User: The target is acyl carrier protein from Cyanophyceae.

Target sequence: MPIIDSVSNTSVSSTDNGHIAPPQEPITAATIQAWLVSYLAEMLEIEPDEVDITLDFNDYGLDSSAAVGITGDLEEWLKQELAPTLLYDYPSVESLAQHLANELKGEA

Starting binder: SDRDREILEEFLRALRKAVKLIKKNGKDDEEAREILESTLEGAEEFKDNYPGASAKIGDIVDSIIDIAKKFLN

Computed backbone of the complex, before any changes:
């Protein structure tokens, strides 16, 4: 009966199904994008909805040193080694988040 | 060349480590400053020895130099 599954969205789905494996945090393009948006909003001291996800990082007025910091923190959050040249290849929130989601998708 | 990109990636990894040390220990962290100085020297030598590399390689090495100088000053 699928009704129980819809109730399981109360964030205790692992106990709801009776399976003991703890739920893994889902990392998707949307999750990565949200992380990047929040990070930029804090750094720039603006609201998250003021972050334009299509704008290149250079166009925010961020210098190259901020880019190194962002990829370093992102690497730690994802618990994956990231190529240090990613921002030169994927210079916007949208493009970077989609690329990383595609890389992680192969493990699912 | 593929070797050029790999060299610049090593410089960027070094800068990433230095930035993490500075965030943790402050701008005067000894290990961070040594990394920045070594990276700056290597990146400037790379630039002097490879004038006219691709525009992308040039942008990356200029970024490395700018980052290292900014944190050393």
């Amino acid at each position: 009966m699928p009704i129980i599954d819809s109730v399981s969205n109360t964030s205790v789905s692992s106990t709801d199904n009776g399976h003991i494996a703890p739920p893994q945090e889902p990392i998707t393009a949307a999750t990565i994008q949200a992380w990047l948006v929040s990070y930029l909003a804090e750094m720039l001291e603006i609201e998250p909805d003021e972050v334009d996800i299509t704008l290149d990082f250079n166009d925010y007025g961020l210098d190259s040193s901020a880019a190194v910091g962002i990829t370093g923190d992102l690497e730690e959050w994802l618990k994956q080694e990231l190529a240090p040249t990613l921002l030169y290849d994927y210079p916007s929130v949208e493009s970077l988040a989609q690329h990383l989601a595609n890389e992680l998708k192969g493990e699912a | 060349s593929d070797r050029d990109r790999e060299i610049l990636e090593e410089f960027l990894r070094a800068l990433r480590k230095a930035v993490k040390l500075i965030k943790k220990n402050g701008k005067d962290d000894e290990e961070a400053r040594e990394i920045l100085e070594s990276t700056l020297e290597g990146a400037e030598e790379f630039k002097d020895n490879y004038p006219g590399a691709s525009a992308k390689i040039g942008d990356i090495v200029d970024s490395i130099i700018d980052i290292a100088k900014k944190f050393l000053n």

All structures and binding effects here are computed predictions, not experimental findings.

The binder's Arg5 hydrogen-bonds to target Thr85 and forms a salt bridge with Asp89. With methionine in place of Arg5, is binding tighter or looser?

Reply: Neither; predicted binding is about the same, so the starting design remains the current lead. Methionine rests against target Thr85 but gives up the polar links, which suggests they add little.

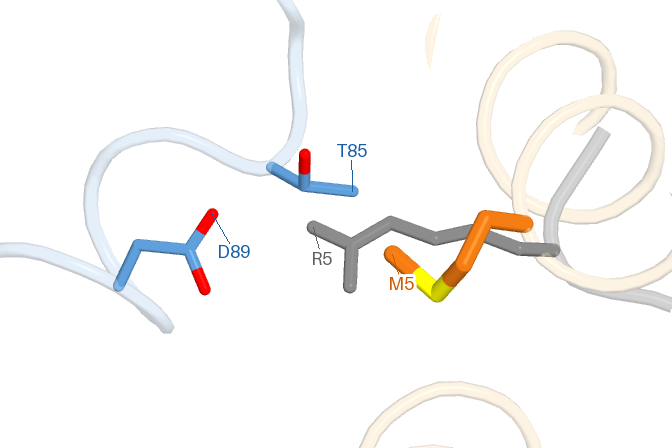
Methionine (orange) in place of binder Arg5 (gray), with target Thr85 and Asp89 (blue). Only one of the repeated predictions is pictured each time, with dashes for its possible hydrogen bonds; some don't hold up in repeat predictions, and the text doesn't count them.

User: Binder Arg16 touches target Val68, Gly72 and Pro84, hydrogen-bonds to Thr71 and pairs with Glu75. Does phenylalanine in place of Arg16 reduce affinity?

Reply: No, computed affinity seems steady, and the mutation is not kept. The ring meets target Val68, Thr71 and Pro84, so nonpolar contact may make up for the lost polar bonds.

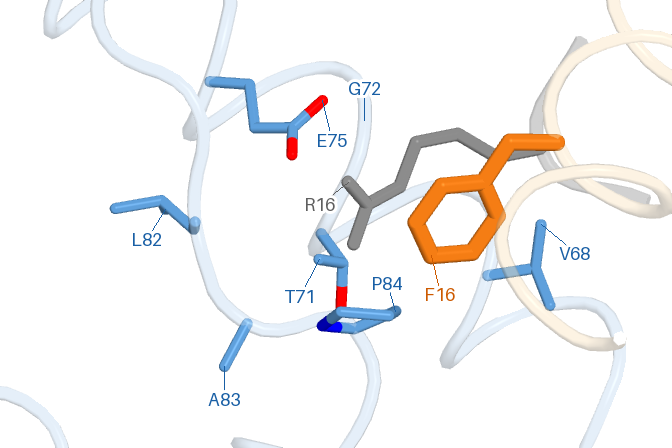
Phenylalanine in place of binder Arg16, with target Val68, Thr71, Glu75 and Pro84.

User: In the binder's third helix, Ser63 hydrogen-bonds to target Ser64 and Tyr88. Does leucine in place of Ser63 tend to improve or spoil binding?

Reply: It tends to spoil it in the predictions, so serine stays. No reliable bound arrangement emerges, leaving the contacts unknown. A bulky, greasy side chain may be ill suited to these target hydroxyls.

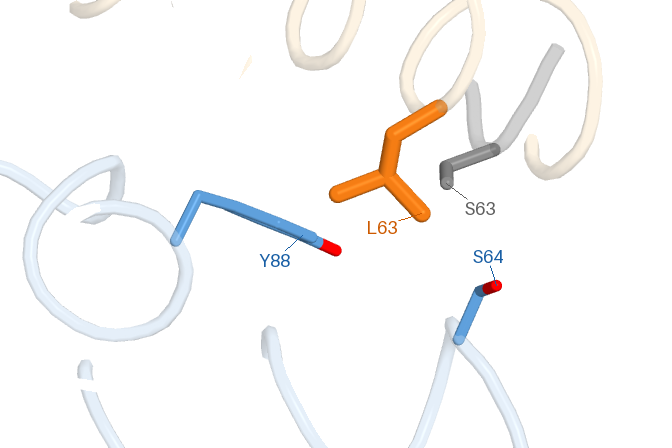
Leucine in place of binder Ser63, with target Ser64 and Tyr88.

User: Leu12, in the binder's first helix, lies against target Pro84. Would tyrosine in place of Leu12 help or hurt?

Reply: Hurt, by prediction, and it is dropped. This variant cannot be placed on the target with confidence, so crowding by the large ring is only a guess.

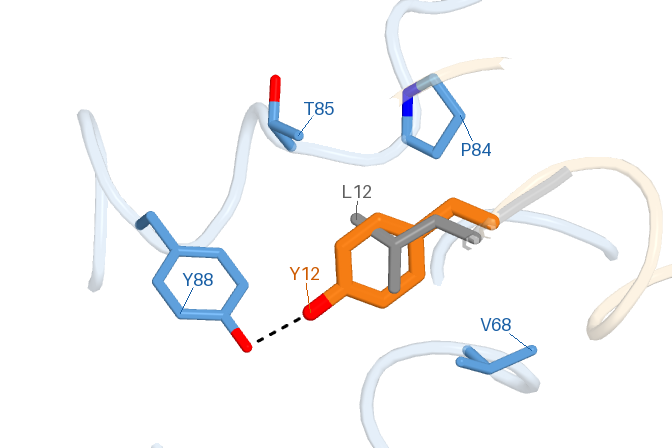
Tyrosine in place of binder Leu12, with target Val68, Pro84, Thr85 and Tyr88.

User: At that same contact with target Pro84, is the variant with methionine in place of Leu12 predicted to bind more strongly?

Reply: No, it appears comparable, and leucine stays. Methionine still touches target Pro84 and also reaches Val68. A flexible nonpolar chain of similar size probably does the same job.

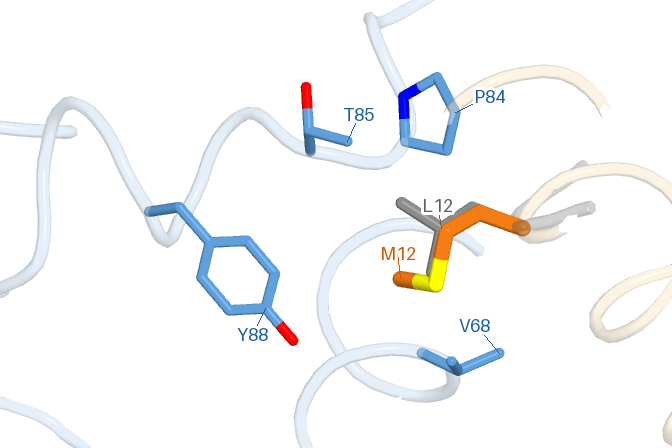
Methionine in place of binder Leu12, with target Val68, Pro84, Thr85 and Tyr88.

User: Further along the first helix, binder Val19 only grazes target Val68. Good or bad for binding: tyrosine in place of Val19?

Reply: Good, with a large predicted gain, and this variant becomes the current lead. Tyrosine lies along target Val68, Gly69 and Asp73 and hydrogen-bonds to that aspartate. Glycine's lack of a side chain likely lets the ring settle close to the target helix, with its hydroxyl reaching a partner that valine cannot.

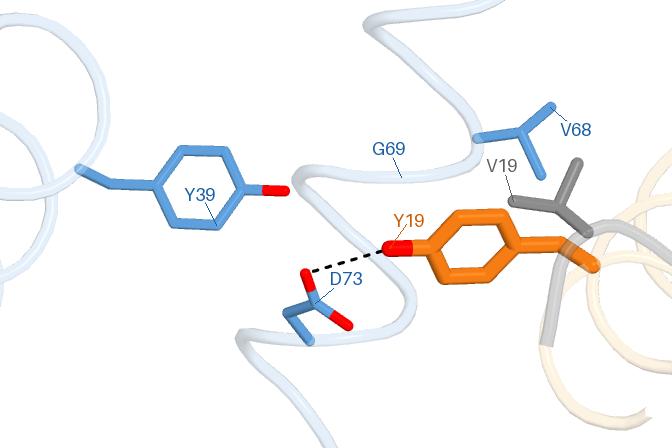
Tyrosine in place of binder Val19, with target Tyr39, Val68, Gly69 and Asp73.

User: In this lead, binder Ser63 just brushes target Ser64 and Tyr88. Does aspartate in place of Ser63 make binding tighter or looser?

Reply: Tighter, as modelled, so it joins Tyr19 in the current lead. Aspartate sits against both target residues and hydrogen-bonds to Tyr88. Its carboxylate reaches further than serine and can accept a bond from the tyrosine hydroxyl, which may explain why it helps where leucine hurts.

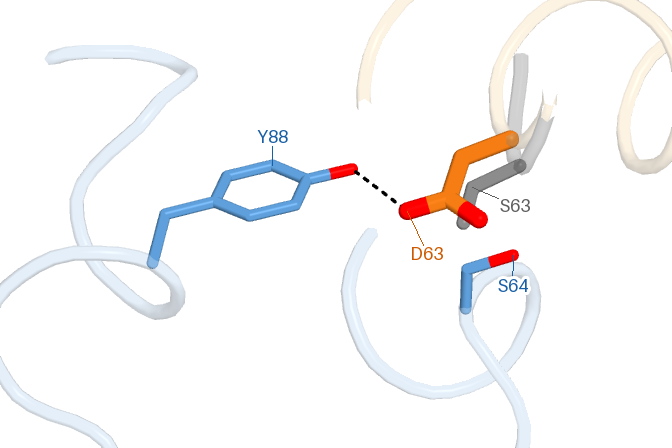
Aspartate in place of binder Ser63, with target Ser64 and Tyr88.

User: Binder Leu12 now touches target Pro84 and Thr85. Does isoleucine in place of Leu12 reduce affinity?

Reply: No, predicted affinity seems steady, and the lead is unchanged. Isoleucine keeps target Pro84 but loses Thr85. Binder Arg16 gains contact with Pro84, including a bond to its backbone, which may compensate.

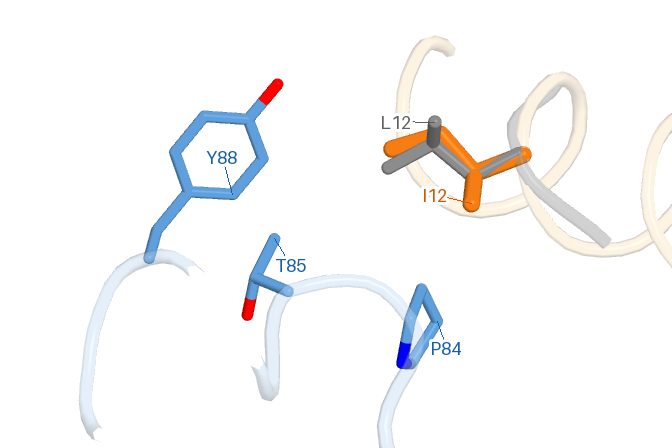
Isoleucine in place of binder Leu12, with target Pro84, Thr85 and Tyr88.

User: Binder Tyr19 covers target Val68 and Gly69 and bonds to Asp73. Does leucine in place of Tyr19 improve or spoil binding?

Reply: It is predicted to spoil it, so tyrosine stays. Leucine meets target Ser65 and Val68 but leaves Gly69 and Asp73. Nonpolar bulk apparently cannot replace tyrosine's reach and hydrogen bond.

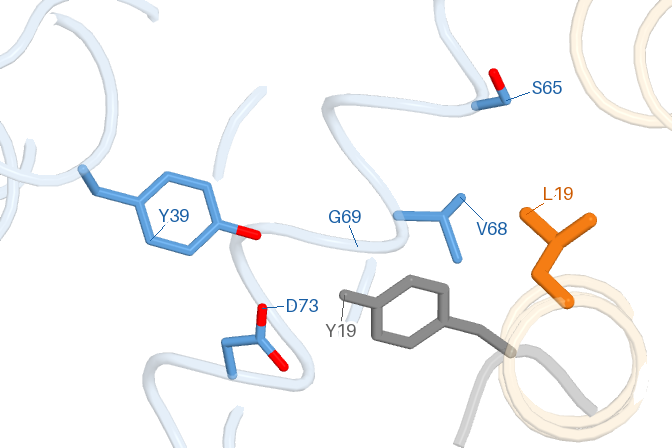
Leucine in place of binder Tyr19, with target Ser65, Val68, Gly69 and Asp73.

User: Would valine in place of Leu12, the binder residue resting on target Pro84 and Thr85, help or hurt?

Reply: The predictions say hurt, and it is not kept. Valine touches only target Pro84, while binder Tyr19 loses contact with target Val68. Since isoleucine also loses Thr85 without penalty, valine's smaller size is the likelier cause.

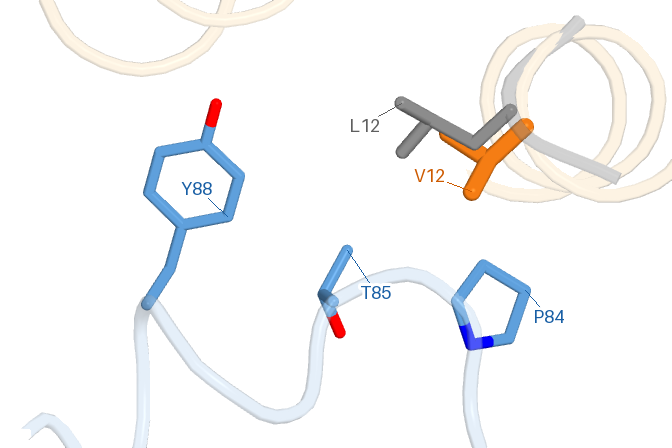
Valine in place of binder Leu12, with target Pro84, Thr85 and Tyr88.

User: Phenylalanine in place of Tyr19 removes the binder hydroxyl that bonds to target Asp73. Is this variant predicted to bind more strongly?

Reply: No, it is predicted to bind far more weakly, and tyrosine stays. Like leucine, the ring touches target Ser65 and Val68 and loses Gly69 and Asp73. Binder Arg16 also loses its bonds to the target backbone. The hydroxyl, the only chemical difference, probably anchors the ring.

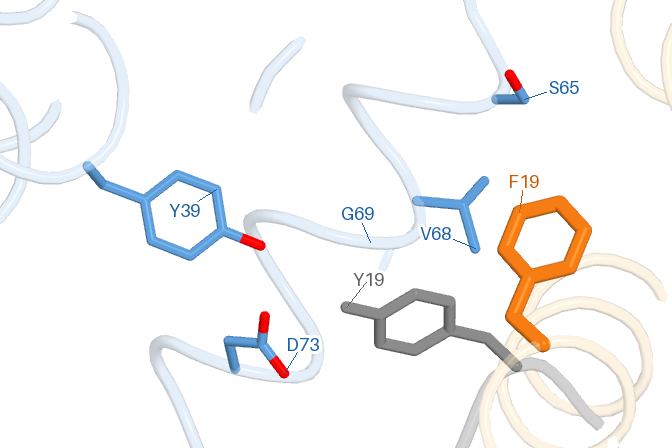
Phenylalanine in place of binder Tyr19, with target Ser65, Val68, Gly69 and Asp73.

User: Binder Arg16 now touches target Gly72, pairs with Glu75, and hydrogen-bonds to Thr71 and the backbone of Leu82 and Ala83. Good or bad: isoleucine in place of Arg16?

Reply: Good for predicted binding, and the current lead takes it on. Isoleucine gives up those polar links and nestles against target Thr71 and Pro84. Binder Leu12 now reaches target Tyr88, and binder Tyr19 reaches target Gly72. A compact nonpolar residue may let the surfaces fit more closely. The larger phenylalanine brings no gain here, though that comparison uses the starting design.

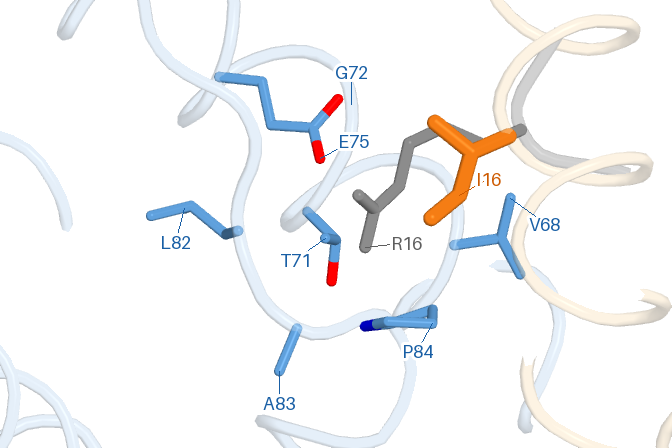
Isoleucine in place of binder Arg16, with target Thr71, Gly72, Glu75 and Pro84.

User: Arg33, in the binder's second helix, makes no lasting target contact. Does glutamine in place of Arg33 reduce affinity?

Reply: No, modelled affinity holds steady, and arginine stays. Glutamine does not engage the target either, probably because this position lies outside the interface.

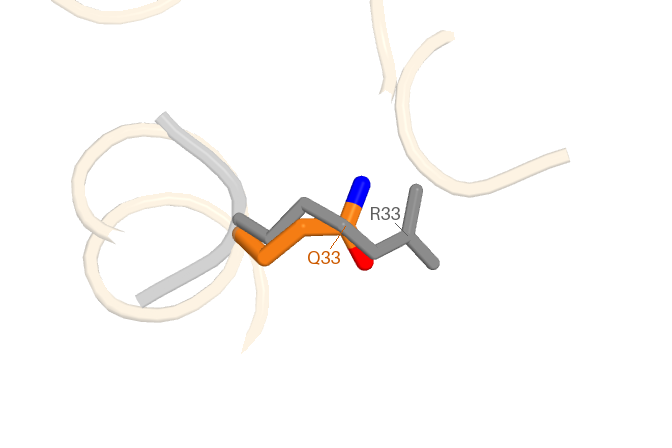
Glutamine in place of binder Arg33, with no target residue near enough to draw.

User: Ile67, in the binder's third helix, sits against target Ser64, Ser65 and Val68. Does threonine in place of Ile67 improve or spoil binding?

Reply: It is expected to improve it, and the mutation enters the current lead. Threonine still touches target Ser65 and Val68, and adds hydrogen bonds to Ser64 and the backbone of Ser65. With both a hydroxyl and a methyl group, it seems better matched to this partly polar patch.

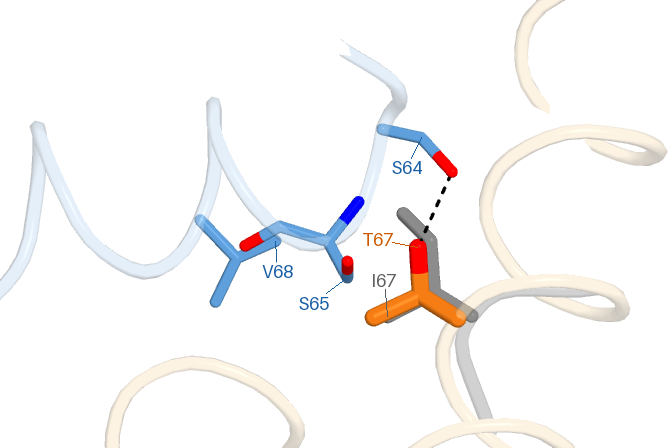
Threonine in place of binder Ile67, with target Ser64, Ser65 and Val68.

User: Binder Asp59 has no consistent target partner. Would lysine in place of Asp59 help or hurt?

Reply: Neither, really, in the predictions, so the lead stands. Lysine only skims target Tyr88, apparently too lightly to matter.

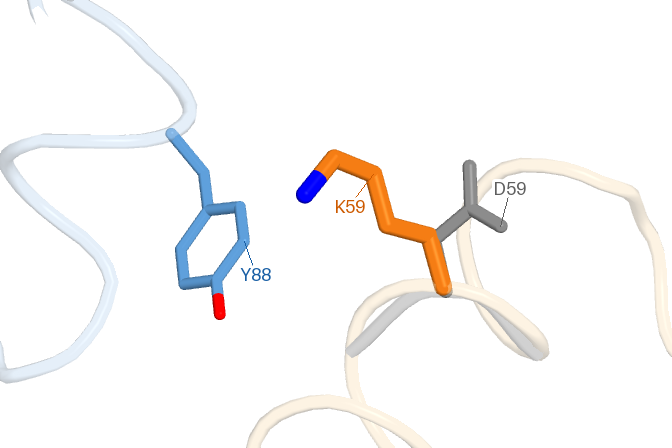
Lysine in place of binder Asp59, with target Tyr88.

User: Glu37, in the binder's second helix, also lacks a stable target contact. Is the variant with arginine in place of Glu37 predicted to bind more strongly?

Reply: No, it appears comparable and is not adopted. Arginine finds no partner either, so the reversed charge is probably too distant to count.

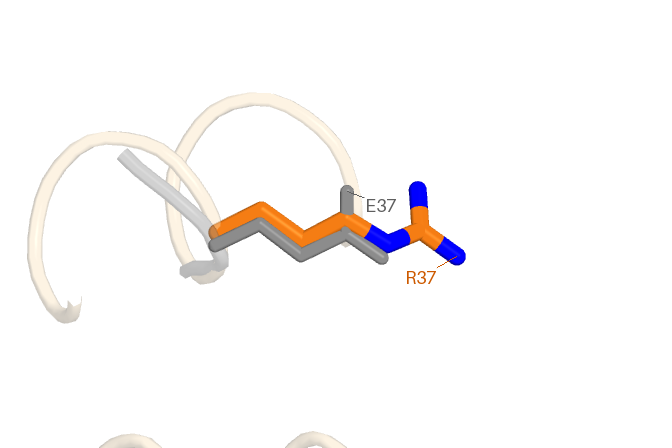
Arginine in place of binder Glu37, with no target residue near enough to draw.

User: Asp2, at the start of the binder's first helix, has no regular contact with the target. Good or bad: proline in place of Asp2?

Reply: Neither good nor bad for computed binding, and aspartate stays. Proline makes no lasting contact, and a helix's first turn usually tolerates it.

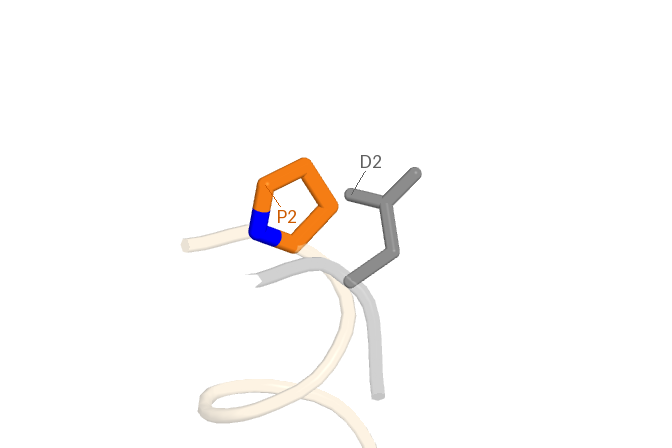
Proline in place of binder Asp2, with no target residue near enough to draw.

User: Which design is best overall, and what does this target want from a binder?

Reply: The best carries isoleucine in place of Arg16, tyrosine in place of Val19, aspartate in place of Ser63 and threonine in place of Ile67. Its predicted binding is far better than the starting design's, and its interface is modelled with confidence.

Final binder: SDRDREILEEFLRALIKAYKLIKKNGKDDEEAREILESTLEGAEEFKDNYPGASAKIGDIVDDIIDTAKKFLN

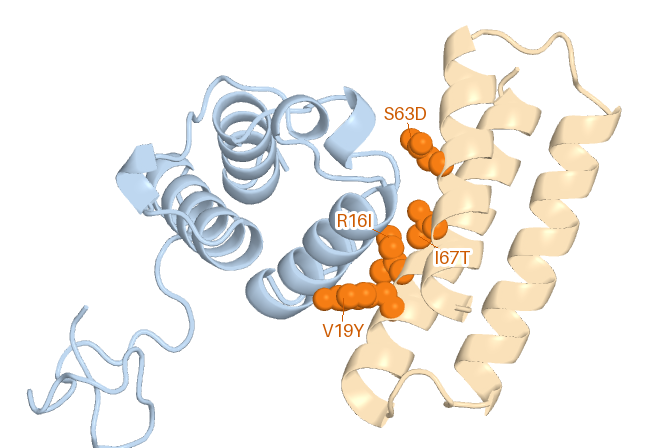
The final complex, with the target pale blue, the binder pale orange and the mutated side chains as orange spheres.

The predictions favor an interface carried by the binder's first and third helices. On the first, the strongest preference is tyrosine at position 19, lying over target Gly69 and Gly72 and bonding to Asp73. Medium-sized nonpolar residues, binder Leu12 and Ile16, suit the area around target Pro84, with methionine or isoleucine tolerated at 12.

On the third helix, they favor short hydrogen-bonding side chains: aspartate at 63 for target Tyr88, and threonine at 67 for target Ser64 and Ser65. Around these, binder Arg13, Lys20, Lys23, Lys56 and Lys70 pair with the target's acidic residues, though no variant tests them directly.

The predictions argue against losing the tyrosine hydroxyl at binder position 19, going as small as valine or as large as tyrosine at 12, and placing a greasy residue such as leucine at 63.